# Side-chain choices for a minibinder against a thioredoxin-related protein

A phenylalanine projecting from a helix marked the binding site on the target, a thioredoxin-related protein from Alphaproteobacteria. A 76-residue minibinder lay across it and the neighboring surface on two helices.

Target sequence: MLRSFVLSAAMTVAFFSLAKAETVLLMAEERGCYWCARWTEEIGPIYPKTAVGKTAPLIRYNRRDETPDVLLTNSVRFTPTFILAHDGQEVGRIEGYPGEDFFWALLKSLFTDANIAIDETGKTNDS

Starting binder sequence: SEKMAEIRRFAREFRNFYIEGKRGIRLAGERAERHRAARRGRREDEEDLEEQKRDHVALTPRYARQFAQLARRILQ

This is the structural model for those sequences.
Amino acid sequence: MLRSFVLSAAMTVAFFSLAKAETVLLMAEERGCYWCARWTEEIGPIYPKTAVGKTAPLIRYNRRDETPDVLLTNSVRFTPTFILAHDGQEVGRIEGYPGEDFFWALLKSLFTDANIAIDETGKTNDS
Amino acid sequence: SEKMAEIRRFAREFRNFYIEGKRGIRLAGERAERHRAARRGRREDEEDLEEQKRDHVALTPRYARQFAQLARRILQ
């Protein structure tokens, strides 16, 4: 009982600290979305392991539910829609899923266009 | 060249998006028709079909432009 309470408190603190790190990738999805399923299969397992994924952790939500606490530039019209958010504000988006390599190139362009550095410290330190 | 191989991958993925999108629209239309024929038609069937058509029409030219922009960046 006491060990479980301590672990819960640690998770809470980590969550608050992560929110202050302030770059996330939102994924607006819905039930029965073909291209959402393709992304989940092709990119989903890899995404958190990439430098991009570590810099902008994925937050998934159903587009018919309340939007996460992020100011969007426009409403969500397509699923999936990926929203790069920095400091609670949309700085770019990818509407739909056009394929694996295409997705990575578009996402990298969003970071470049927003002047958000990708955290590559893990890669450099591992070499 | 590695640059040309990358551009060919993007072109292949764009073609697959176009083909898969058209196939998906056809399948959704066939499903809606089967539901109507079995007297199980739903308004959601027609709304889903129309949404798929709208999305495919809207996204196709956007991806074509984004592909061209990426190709230019690669070839610079």

All structures and binding outcomes here were computed, and none was measured. Each round was compared with the parent sequence, meaning the best design up to that point.

## 1. N16W and R54E

N16W with R54E yielded a binder predicted to grip the target far less firmly than the parent sequence. N16, on the binder's first helix, had only grazed target W35, while R54, on the second, had no steady partner. The variant could not be placed reliably, and neither substitution could be blamed alone. Both were dropped.

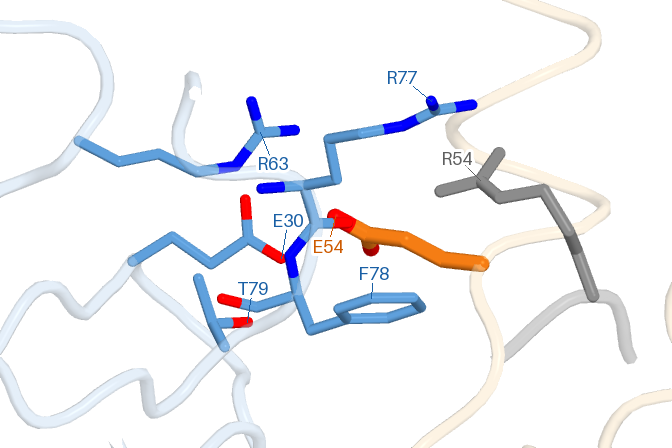
R54E, with the old side chain in gray, the new one in orange, and target E30, R63, R77 and F78 in blue. These views use one predicted model apiece and draw its polar contacts as dashes; the text goes by what most predictions agree on, which may be fewer bonds.

## 2. R62W

R62W rendered the binder far less sticky in the prediction and was discarded. On the second helix, R62 had rested against target F78 and formed a salt bridge with target E95. No dependable structure emerged, but tryptophan cannot supply that charge pairing, and its bulk may also have fitted poorly.

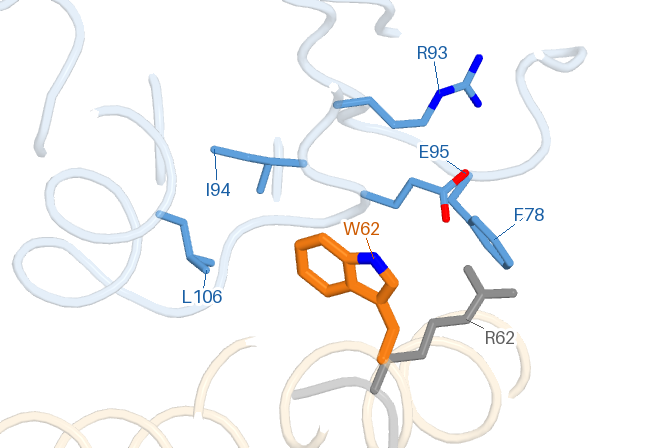
R62W beside target F78, R93, I94 and E95.

## 3. L59V

What L59V produced was weaker predicted binding, so leucine stayed. From the second helix, L59 had packed against target F78 and E95. The variant's placement was uncertain, though valine, being shorter and less suited to a helix, plausibly filled that space less well.

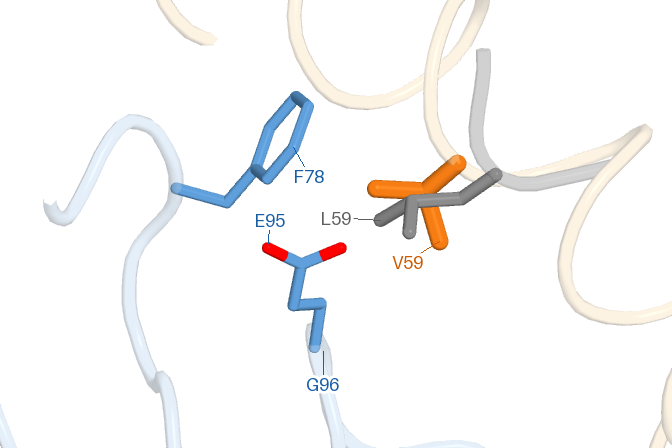
L59V with target F78, E95 and G96.

## 4. L59K

L59K pushed predicted binding sharply downward and was rejected. Lysine might in principle have paired with target E95, but the model settled on no clear arrangement. A likely cost was placing a charge where leucine had laid a nonpolar surface against target F78.

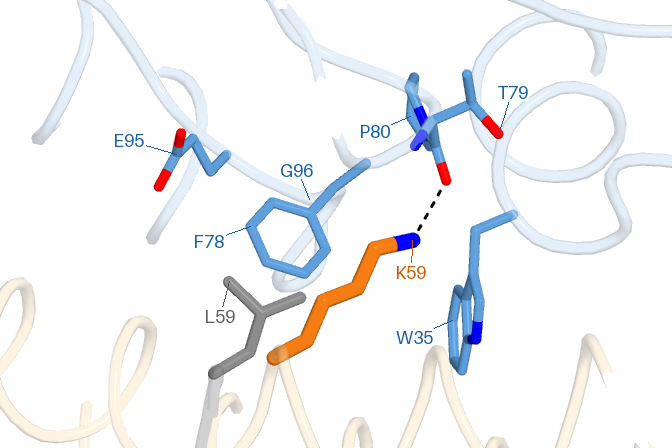
L59K among target W35, F78, P80 and E95.

## 5. E20W

E20W gave a binder expected to hold the target less firmly, leaving the parent sequence unchanged. On the first helix, E20 had hydrogen-bonded to target Y34 and leaned on target W35. The new contacts could not be established, but losing the carboxylate that accepted the hydrogen bond may explain the decline.

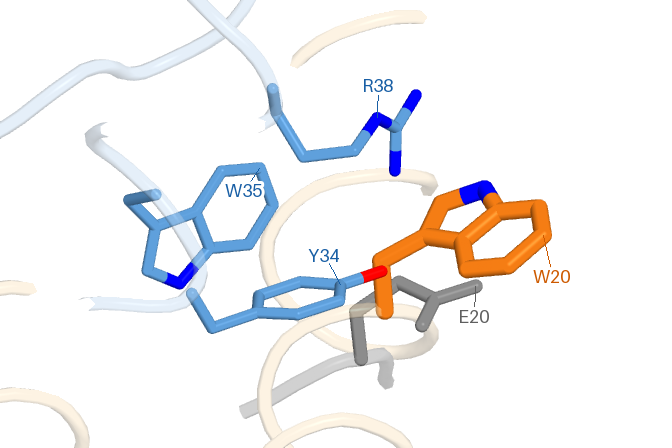
E20W near target Y34, W35 and R38.

## 6. L59H

L59H made the modelled binder less sticky and was set aside. There was no trustworthy complex to inspect. Together with valine and lysine, the polar histidine ring suggested that the surface formed by target F78 and E95 preferred both the shape and the greasiness of leucine.

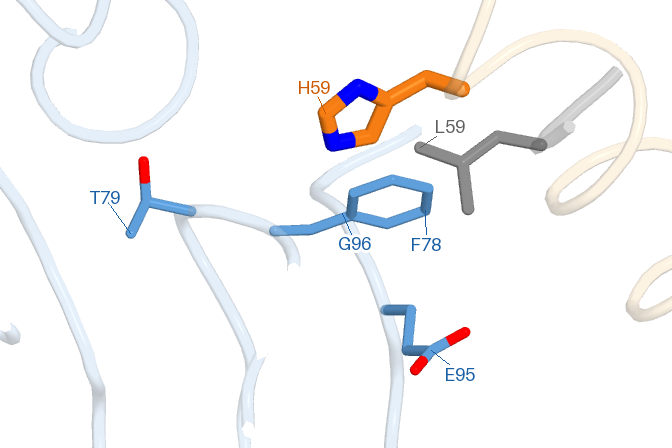
L59H alongside target F78, T79, E95 and G96.

## 7. F17W

What F17W produced was much tighter predicted binding, and it entered the parent sequence. On the first helix, F17 had packed against target W35. Tryptophan kept that contact and also reached P98 in a target loop, so its larger ring probably helped by spanning the two nonpolar surfaces.

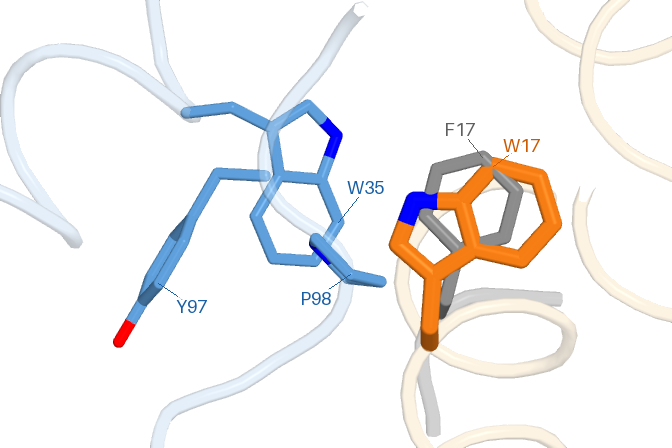
F17W with target W35, Y97 and P98.

## 8. E20F

E20F drove computed binding steeply downward, and glutamate was retained. In the parent sequence, now carrying W17, E20 had packed against target Y34 and W35, hydrogen-bonded to Y34 and formed a salt bridge with target R38. The variant's position was unresolved, but as in round 5, an aromatic ring apparently could not replace the polar interactions.

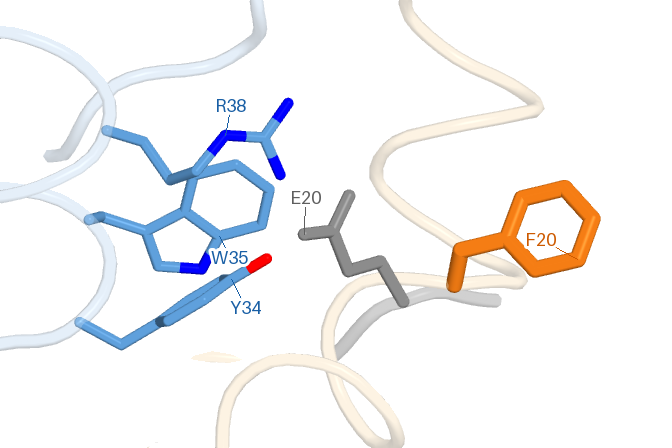
E20F beside target Y34, W35 and R38.

## 9. G24Q

G24Q yielded a binder predicted to grip far more firmly and was carried forward. Glycine had made no lasting contact from this part of the first helix, whereas glutamine lay against target Y34. The added packing may have helped, as may glutamine's greater preference for a helix. Binder E20 lost its salt bridge with target R38, suggesting that this pairing was dispensable.

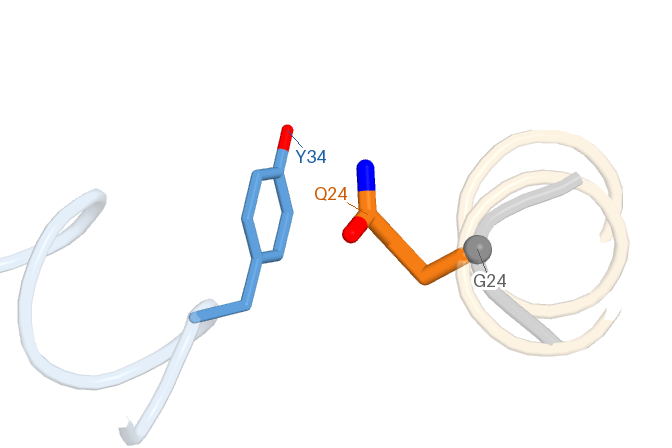
G24Q next to target Y34.

## 10. E51R

E51R left the binder about as sticky as before in the prediction and was not adopted. On the second helix, E51 had formed a salt bridge with target R63 while sitting near the like charge of target E30. Arginine paired with E30 instead, apparently trading one salt bridge for another with little net benefit.

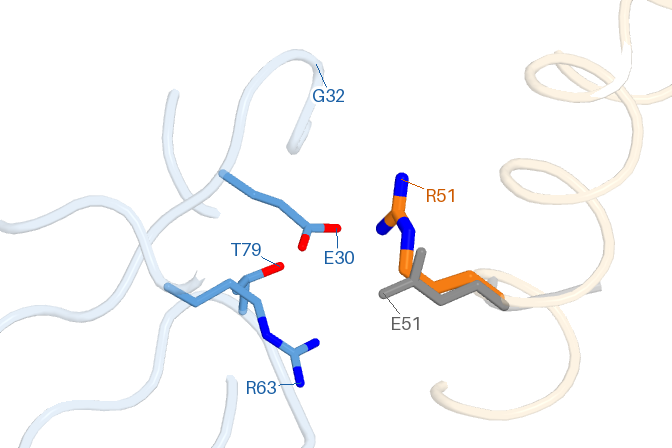
E51R with target E30, G32, R63 and T79.

## 11. F67D

The result of F67D was far weaker predicted binding, so phenylalanine remained. F67, on the second helix, had packed against target F102, the phenylalanine marking the site. No reliable complex was obtained, but a short, charged side chain would be expected to disrupt this hydrophobic cluster.

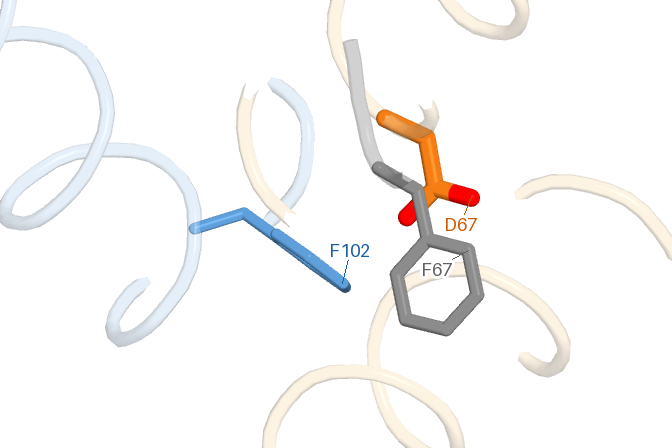
F67D beside target F102.

## 12. R73L

R73L moved predicted binding essentially nowhere and was not kept. Near the end of the second helix, R73 had formed a salt bridge with target D113, while leucine found no consistent partner. Elsewhere, binder E13 gained a hydrogen bond to the backbone of target E100, and binder Q66 met target F102. Either the salt bridge mattered little or these gains offset it.

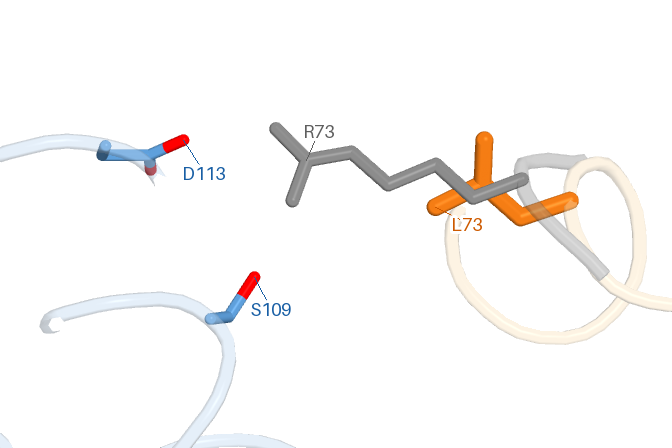
R73L near target S109 and D113.

## 13. E20W and R62Y

E20W with R62Y gave a binder modelled to grip less firmly, and both were discarded. W20 still packed against target Y34 and W35 but lacked the hydrogen bond to Y34. Y62 gave up arginine's contact with target F78 and salt bridge with target E95, instead lying against E95 and hydrogen-bonding to its backbone. Binder Q24 also lost target Y34, while binder Q66 gained target F102. Either substitution could have contributed to the decline.

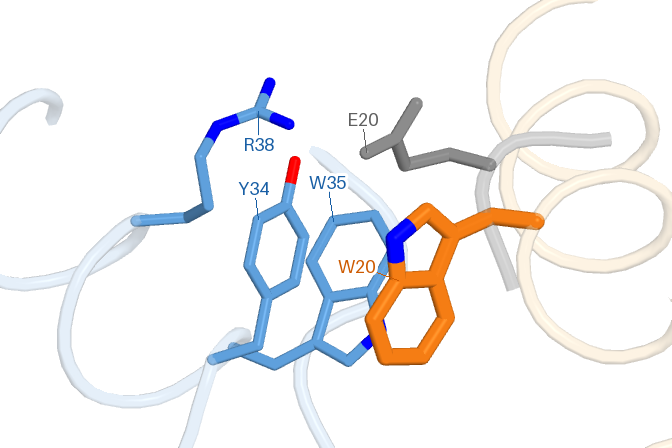
E20W with target Y34, W35 and R38.

## 14. R9K

R9K rendered the binder neither appreciably more nor less sticky in the model, so arginine stayed. Early in the first helix, R9 had formed a salt bridge with target D101, whereas lysine simply rested against it. With the positive charge preserved, the exact pairing seemed unimportant.

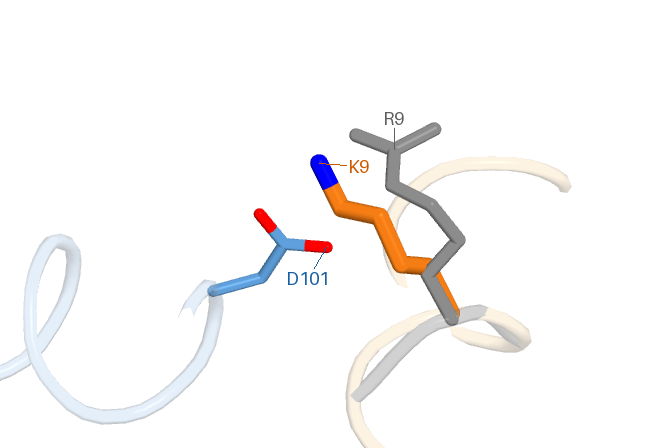
R9K next to target D101.

## 15. Q66E

What Q66E produced was practically unaltered predicted binding, and the parent sequence stood. On the second helix, Q66 had touched target L106, and glutamate touched both L106 and F102. The similarly sized side chains probably packed through their carbon stems, leaving the added charge with little effect.

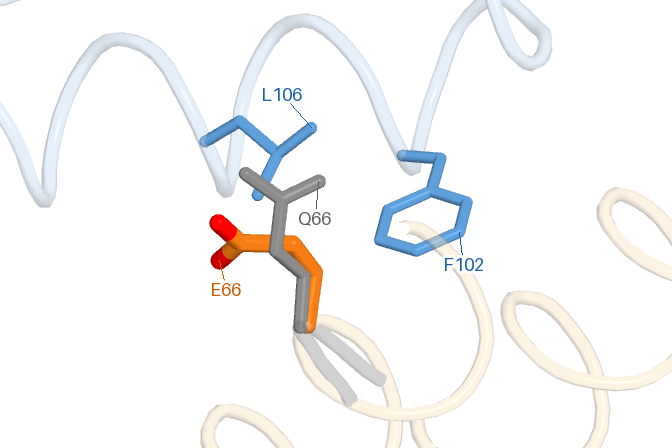
Q66E alongside target F102 and L106.

## 16. F10I and E13S

F10I with E13S pushed predicted binding upward, and both first-helix substitutions joined the parent sequence. I10 kept phenylalanine's contacts with target F102 and A105 but no longer touched D101. E13 had hydrogen-bonded to the backbone of target D101 and F102 while holding its negative charge near D101. Serine bonded to the backbone of target P98 and F102 without that repulsion.

Binder F14 and Y63 also came to rest against target F102, while binder R9 exchanged its salt bridge with target D101 for simple packing. Smaller side chains and relief of repulsion may have allowed a closer fit, but neither substitution was tested alone.

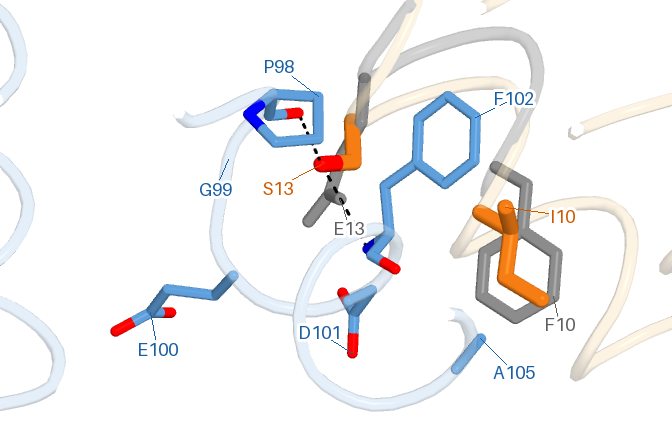
F10I and E13S among target P98, D101, F102 and A105.

## 17. Q66M

Q66M yielded a binder expected to grip about as firmly as the parent sequence and was not retained. Glutamine by now packed against both target F102 and L106, and methionine did the same. Extra hydrophobicity seemed to offer little here.

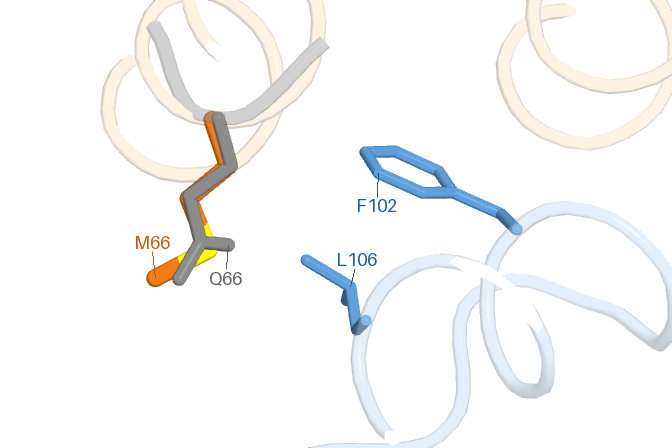
Q66M with target F102 and L106.

## The resulting design

The best design carried F10I, E13S, F17W and G24Q. It was predicted to bind far better than the start, with a confidently modelled interface.

Final binder sequence: SEKMAEIRRIARSFRNWYIEGKRQIRLAGERAERHRAARRGRREDEEDLEEQKRDHVALTPRYARQFAQLARRILQ

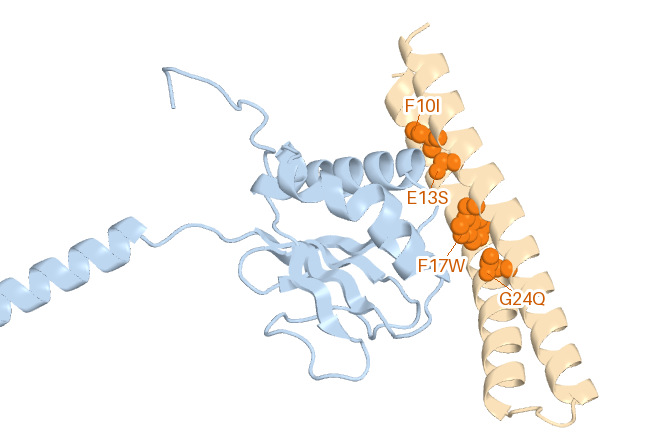
The final complex, with the target in pale blue, the binder in pale orange, and side chains that differ from the start as orange spheres.

## What this target wanted

The predictions favored nonpolar cover for target F102, supplied by binder I10, F14, Y63, F67 and L70. Y63 also hydrogen-bonded to the backbone of target E95 and Y97, although it was never varied. Nearby, they favored a small, neutral hydrogen-bonding residue at binder position 13, at least in company with I10.

Further along the first helix, the preferred residues were tryptophan at 17 to span target W35 and P98, glutamate at 20 to hydrogen-bond with target Y34, and glutamine at 24 to pack against that tyrosine. Facing target F78 and E95, binder L59 and R62 fared better than every replacement tried.

Binder positions 9, 51, 66 and 73 tolerated the tested substitutions without clear gain. The predictions argued against aromatic residues at 20 or 62, a shorter, polar or charged residue at 59, and an acidic side chain at 67 in the cluster around target F102.